# Fitting a nanobody to a helix and a strand edge

How do you hold on to a surface that is partly greasy and partly polar? Our site on the Myxococcia UPF0102 protein KC503_33610 sets a helix beside a strand and a loop. Its hydrocarbon side chains invite burial, but its polar groups need new hydrogen-bond partners once water leaves.

Here is the target: MPADGPSTHERGRRGEQIAVDLLRQSGYRIVERNYRWAGGEIDIIAAEGDTLCFVEVRTRQDDERGDPLETVSAHKQRQIVRAARLYLADHDVGDSYVRFDVVGIVYEPEPRAVLIRGAFDAPSNW

And here is our starting nanobody: QVQLQESGGGLVQPGGSLRLSCAASGTNIDLGNAGWYRQAPGKERELVASILSDVFTLYAESVEGRFTISRDNVKNTLYLQMNSLKPEDTAMYYCRDFSSGSWGQGTQVTVSS

Computed backbone of the complex, before any changes:
């Protein structure tokens, strides 16, 4: 039965859309999706009030080793922070506060989504 | 258009339980993209629990493990089972249909000893 399920690429797009819907329901405004740069990528950039949020979307089916609710690895954090720095250098965001959020998408044992605000911090002098 | 009517609020002691109902009527009802919000006096309305993409549930951290969202598509009704209620759960509770953007009129929940 699941042999005809969506590919890993399709599940990534589905997970990202679930995250977008979750953020909108939670009062965020979507600014940009799939920001990519030579030094990294950001899944979703969104605003919650005066805070500009760099959001990483995690699913178990997208990463065979990762628990989507576990702390983002230091390596991945550095990639996200680098991409965020480049975004901020290339865009006039004014005096917005900056935060790094995670959306976890869990398919089993029951489908649920989790939003973690401020899942990690940028280095103090980033 | 979708019309929403909440019910089931009331006065309850800490540790108690309530079950809220949101009856939906009208056309194009989609409870697979709907949720419960609350607003305490002097505070902004906040998401409490929702259903998204027809099957996924989302809960605010403050209610995780205590509240359960569900629905009955035959009755076009969204539910919020609230257990282990605390004074900080005191608020006006609203349901929302995200497809139409409609809100209900709200039902008051008061948790006080």
């Amino acid at each position: 039965m699941p042999a005809d399920g969506p590919s890993t690429h399709e599940r990534g797009r589905r997970g990202e859309q679930i995250a977008v819907d979750l953020l909108r329901q939670s009062g965020y405004r979507i600014v940009e999706r799939n920001y990519r740069w030579a030094g990294g990528e950001i899944d979703i950039i969104a605003a919650e009030g005066d805070t500009l949020c760099f959001v990483e979307v995690r699913t178990r089916q997208d990463d065979e080793r990762g628990d989507p609710l576990e702390t983002v690895s230091a390596h991945k954090q550095r990639q996200i922070v680098r991409a965020a720095r480049l975004y901020l250098a290339d865009h006039d965001v004014g005096d917005s506060y900056v935060r790094f959020d995670v959306v976890g998408i869990v398919y089993e044992p029951e489908p649920r989504a989790v939003l973690i605000r401020g899942a990690f911090d940028a280095p103090s002098n980033w | 258009q979708v019309q929403l009517q909440e019910s089931g609020g009331g006065l309850v002691q800490p540790g108690g339980s309530l079950r809220l109902s949101c009856a939906a009527s009208g056309t194009n009802i989609d409870l697979g993209n709907a949720g419960w919000y609350r607003q305490a006096p002097g505070k902004e309305r906040e998401l409490v629990a929702s259903i998204l993409s027809d099957v996924f549930t989302l809960y605010a951290e403050s209610v995780e493990g205590r509240f359960t969202i569900s629905r009955d598509n035959v009755k076009n009704t969204l539910y919020l089972q609230m257990n282990s209620l605390k004074p900080e759960d005191t608020a006006m509770y609203y349901c929302r249909d995200f497809s139409s953007g409609s809100w209900g009129q709200g039902t008051q929940v008061t948790v006080s000893s």

Numbering runs sequentially along each chain, without an antibody scheme. All structures and effects here are computed predictions, and real binding may differ.

At the start, the binder's CDR2 loop covers target I18 and L22 and pairs with the backbone of target P111 and A113. Residues from all three CDRs and the framework surround target Q25.

## S53R, L58P and F98L

Binder S53 grazes target I18 and D21, L58 rests on target L22, and F98 lies against target Q25. Together, these edits are predicted to hurt binding badly. The mutant has no reliable pose, perhaps because proline distorts the backbone beside the strand pairing.

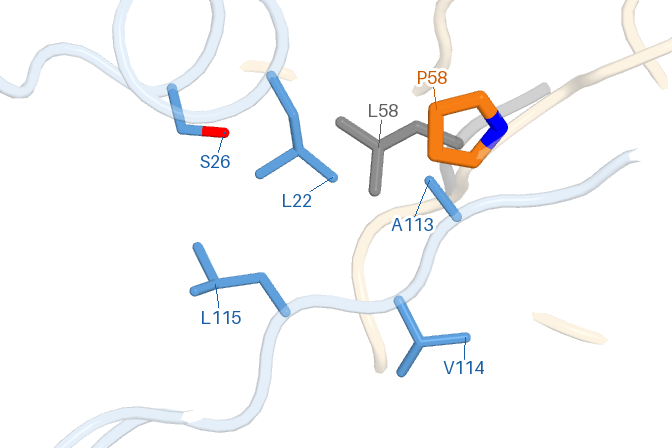
L58P overlaid on the earlier pose, with the old side chain gray, the new one orange, and target residues including L22 and V114 blue. Here and below, any dashes link polar atoms that lie close in one sampled model; only those that persist from model to model count as bonds in the text.

## N33R, L52F and F56H

Binder N33 hydrogen-bonds to target Q25, L52 lies on the helix, and F56 nestles among target I18, I105, Y107, P111 and R112. This mutant's predicted engagement fades sharply. No convincing complex forms; crowding and a more polar ring in a greasy spot may both contribute.

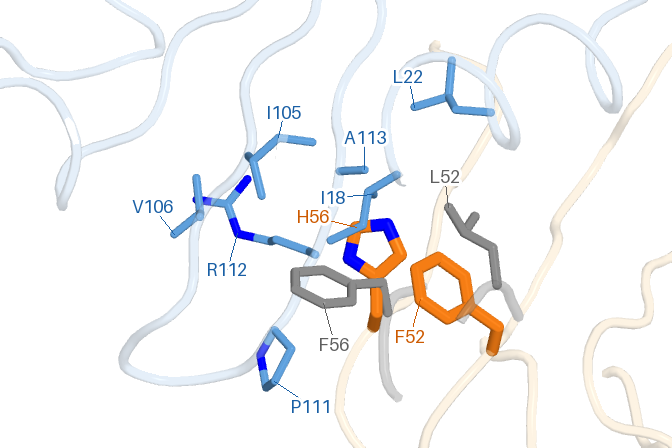
F56H and L52F overlaid on the earlier pose, near target I18, L22 and P111.

## L52N, V55L and T57W

Binder L52 touches target D21, L22 and Q25, V55 meets target P111, and T57 supplies the backbone pairing. With these edits, the binder is expected to bind far less readily. Its placement is uncertain, and losing leucine's hydrophobic cover is one possible cause.

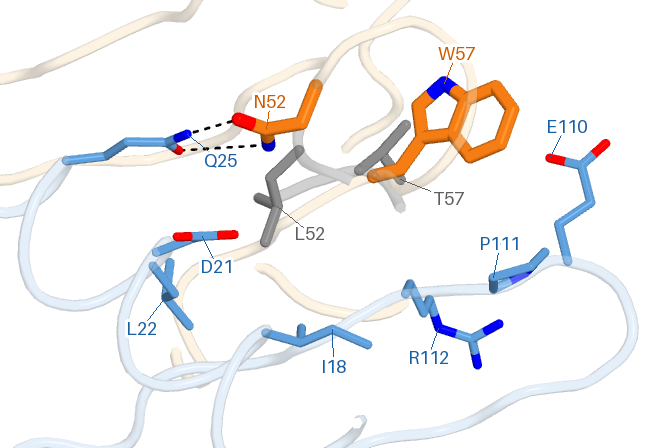
L52N and T57W with target I18, L22 and P111.

## T57L

Now take binder T57 alone, whose backbone bonds to target P111 and A113. The leucine mutant loses predicted affinity and has no dependable pose. Threonine's preference for extended backbone may matter with these particular neighbours.

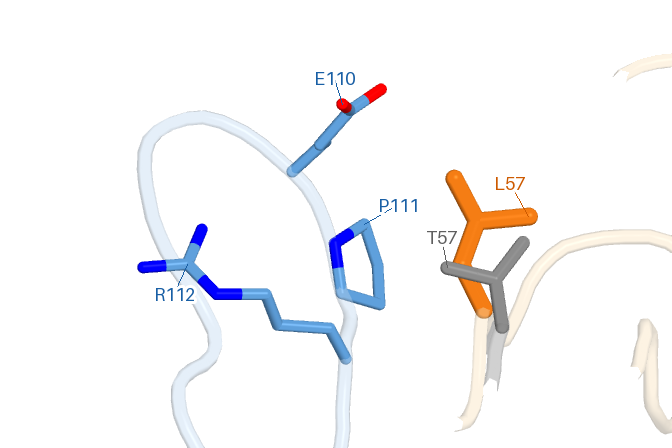
T57L beside target E110, P111 and R112.

## A34I

Binder A34, in CDR1, only brushes target Q25. Calculations indicate that isoleucine favors complex formation, so we carry it forward. I34 still hardly reaches the target, but binder S53 gains a hydrogen bond to target D21 and binder L52 leaves Q25. The benefit is probably indirect, through how the loops sit.

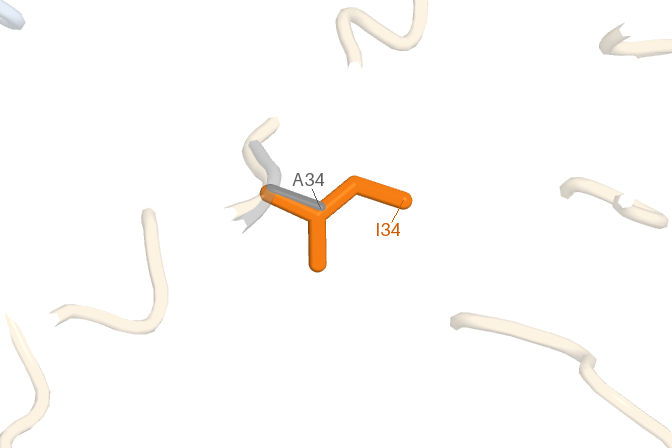
A34I, with no target residue close enough to draw.

## S50F, S53D and F56L

Let's talk about binder S50 and S53, which hydrogen-bond to target Q25 and D21 respectively, and F56, on the patch around target I18. These edits greatly weaken predicted binding relative to the A34I design. The pose is unresolved, but phenylalanine cannot replace serine's hydroxyl, and aspartate may repel D21.

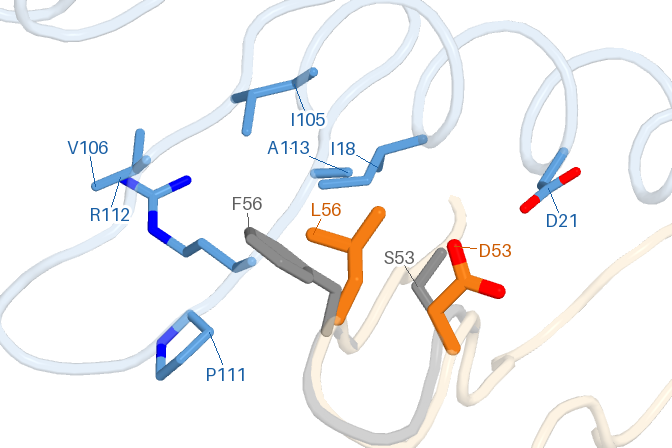
F56L and S53D overlaid on the earlier pose, near target I18, D21 and P111.

## I51T, V55L and Y59D

Binder I51 bonds through its backbone to target Q25, while V55 and Y59 skim target P111 and A113 respectively. Modelled engagement falls steeply, leaving no clear pose. These side chains offer little direct contact, so the edits may disturb the loop's own support.

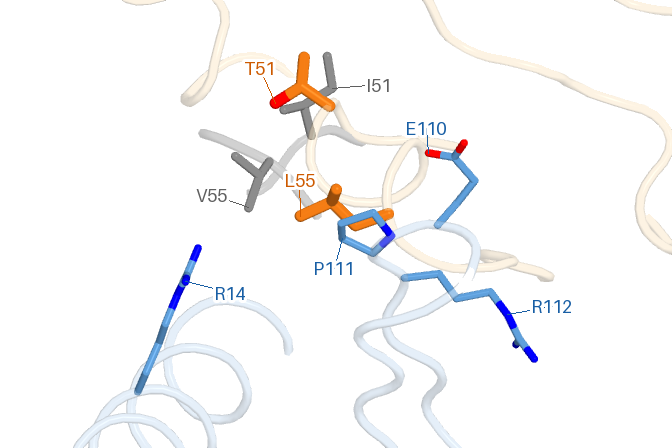
V55L and I51T overlaid on the earlier pose, with target R14 and P111.

## N33V

Binder N33 offers its amide to target Q25. With valine there, the binder is predicted to bind much less readily and finds no settled position. Valine's side chain cannot hydrogen-bond, which suggests that this spot needs a polar partner for the helix.

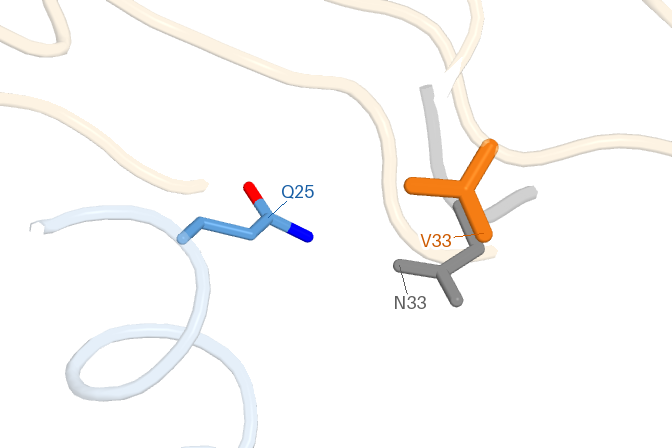
N33V beside target Q25.

## S50N, L52I and F98Y

Binder S50 and F98 both contact target Q25, and L52 covers target I18, D21 and L22. The mutant loses a great deal of predicted affinity. With no trustworthy pose, we can only suspect that larger groups crowd Q25.

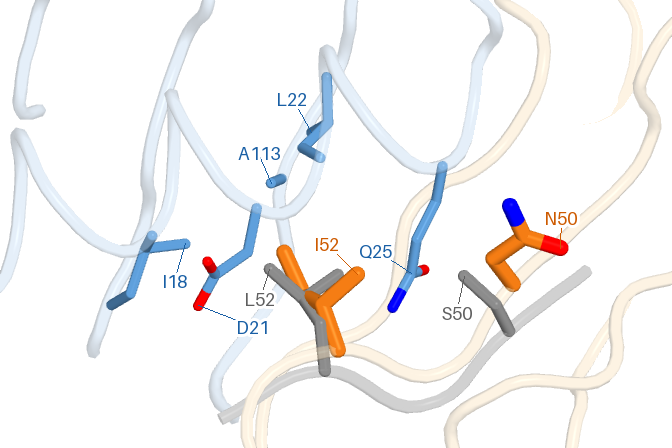
L52I and S50N with target I18, L22 and Q25.

## V55Y

Binder V55 makes only glancing contact with target P111. Calculations indicate that tyrosine alone strongly disfavors complex formation. No reliable pose emerges, and the contacts do not explain why.

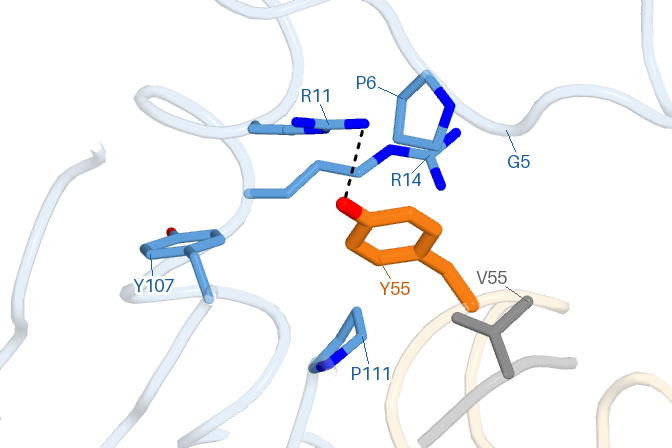
V55Y with target R14, Y107 and P111.

## F56Y, L58N and Y59F

Consider binder F56 against target I18 and its neighbours, L58 on target L22, and Y59 just reaching target A113. These edits severely hurt predicted binding. The placement is doubtful, plausibly because polar groups now face two hydrophobic patches.

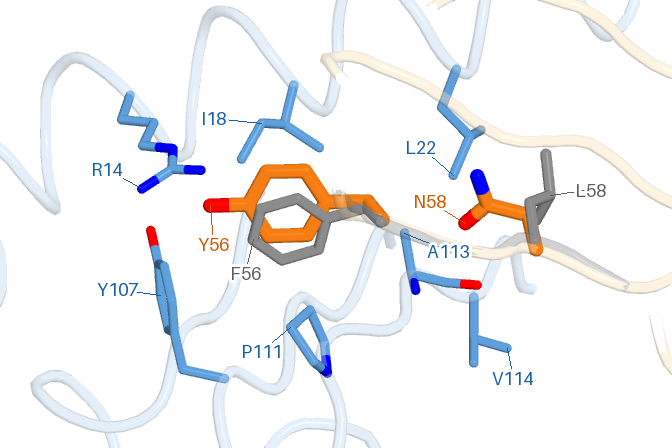
F56Y and L58N overlaid on the earlier pose, near target I18, L22 and Y107.

## S50I, I51V and L58M

Binder S50 and the I51 backbone hydrogen-bond to target Q25, while L58 leans on target L22. Expected engagement fades drastically, with no firm pose. Losing the serine hydroxyl is a candidate cause, though it is not tested alone.

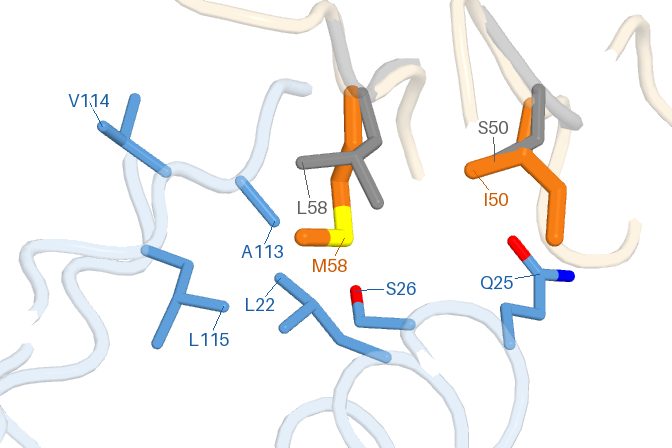
L58M and S50I overlaid on the earlier pose, near target L22, Q25 and V114.

## V55Y, T57L and L58F

Binder V55 grazes target P111, and L58 sits on target L22. Binder T57, besides its backbone pairing, has a side-chain hydrogen bond to the P111 backbone. With all three edits, the binder is predicted to bind more readily, and this becomes the best design so far.

Y55 now presses against P111, L57 keeps the backbone pairing without the side-chain bond, and F58 covers L22. Notice that V55Y and T57L each hurt alone, the latter before A34I. The larger side chains may fit only together, or F58 may offset their cost.

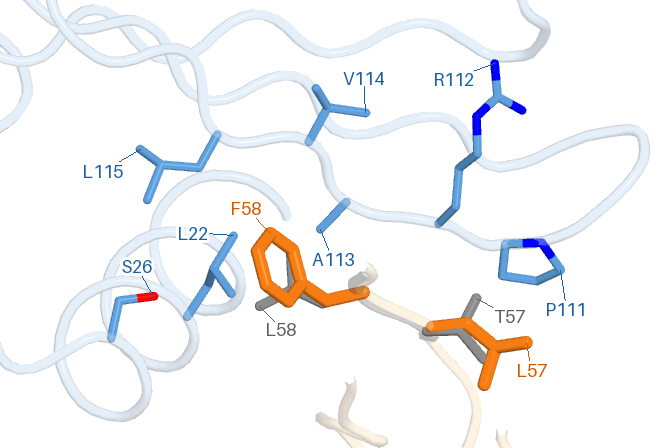
L58F and T57L with target L22, P111, A113 and V114.

## L52I, F56I and F98D

Binder L52 covers target I18, D21 and L22, F56 fills the patch around target I18, and F98 rests on target Q25. The mutant gains predicted affinity, and we keep all three edits.

I52 stays on I18 and L22, I56 trades target I105 for A113, and D98 adds a hydrogen bond to Q25. Binder N33 switches from Q25 to D21, and binder I51 loses its bond to Q25. A carboxylate may suit the glutamine amide better than a ring does, but no single edit can take the credit.

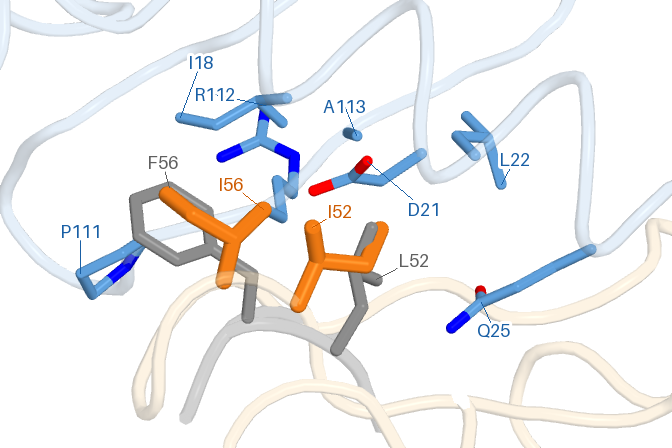
F56I and L52I with target I18, L22, P111 and A113.

## N33H, I34M and D98Y

Binder N33 now bonds to target D21 and D98 to target Q25, which I34 only brushes. Calculations indicate that these edits strongly disfavor the complex. There is no clear pose, possibly because bulky rings displace both compact polar contacts.

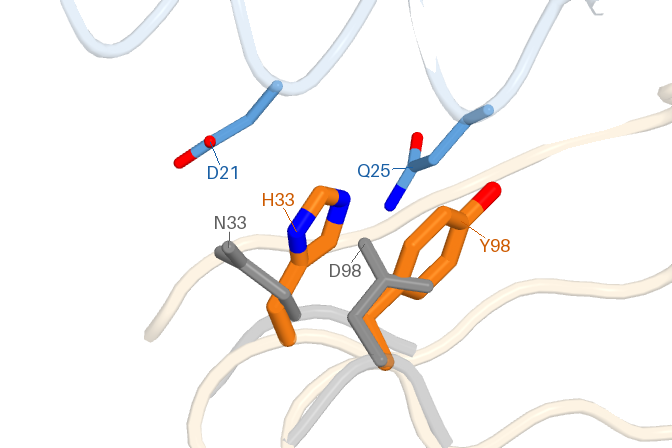
N33H and D98Y overlaid on the earlier pose, near target D21 and Q25.

## I34L

Let's return to binder I34, at the fringe of target Q25. Its isomer leucine hurts predicted binding. L34 makes no consistent target contact, and neighbouring N33 loses its hold on target D21. Isoleucine's branching near the backbone may help position CDR1.

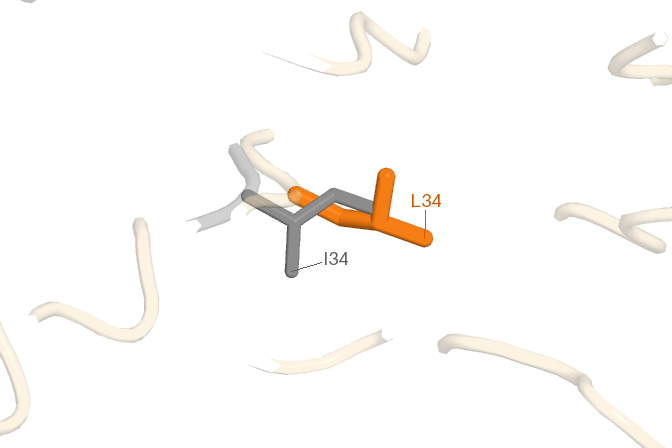
I34L, with no target residue near enough to show.

## Y55M, I56N and L57R

Binder Y55 lies against target Y107 and P111, I56 occupies the patch around target I18, and L57 pairs with the target backbone. Predicted engagement drops sharply, and the pose becomes uncertain. Burying asparagine in that greasy patch is a plausible cost.

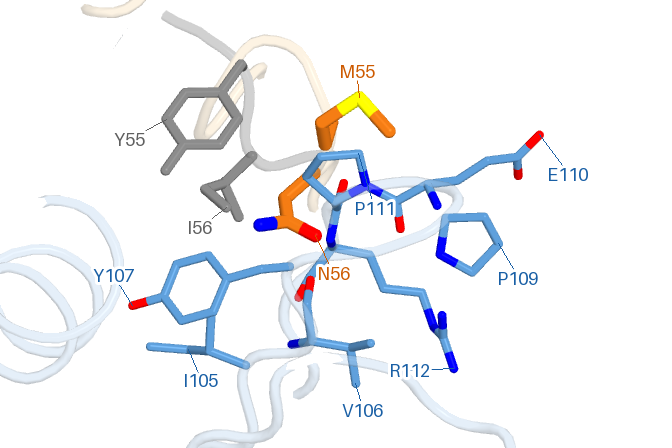
I56N and Y55M overlaid on the earlier pose, near target I105, Y107 and P111.

## What this target wants

The best design overall carries A34I, L52I, V55Y, F56I, T57L, L58F and F98D. It has a confidently modelled interface and is predicted to bind far better than the start.

Here is its sequence: QVQLQESGGGLVQPGGSLRLSCAASGTNIDLGNIGWYRQAPGKERELVASIISDYILFYAESVEGRFTISRDNVKNTLYLQMNSLKPEDTAMYYCRDDSSGSWGQGTQVTVSS

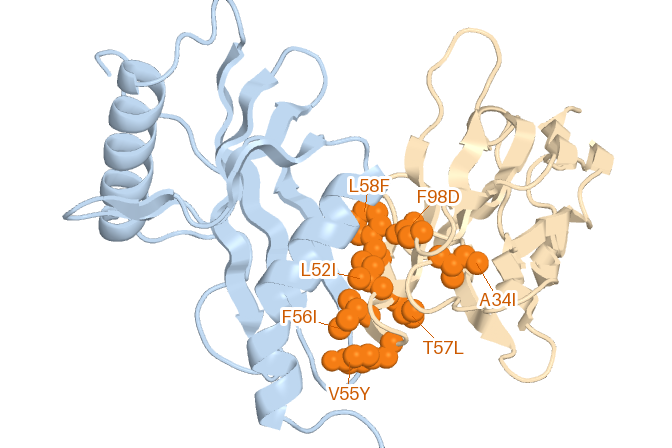
The final complex, with the target pale blue, the binder pale orange and the changed side chains as orange spheres.

The predictions favor a hydrophobic CDR2. Binder I52 covers target I18 and L22, Y55 meets target Y107 and P111, I56 sits between helix and strand, and F58 covers target L22 and V114. Binder position 57 contributes through its backbone, pairing with target P111 and A113.

Along the helix they favor compact polar partners: binder N33 for target D21, and binder S50 and D98 for target Q25. Framework L47 rests on target Q25 and S26, while isoleucine at binder position 34 seems to help indirectly.

They disfavor valine at binder position 33 and leucine at 34. Less certainly, since those edits come in groups, they disfavor bulk at 50 and polar side chains at 52, 56 and 58. Finally, they favor judging neighbouring edits together, because one that lowers predicted binding alone can still belong to a better combination.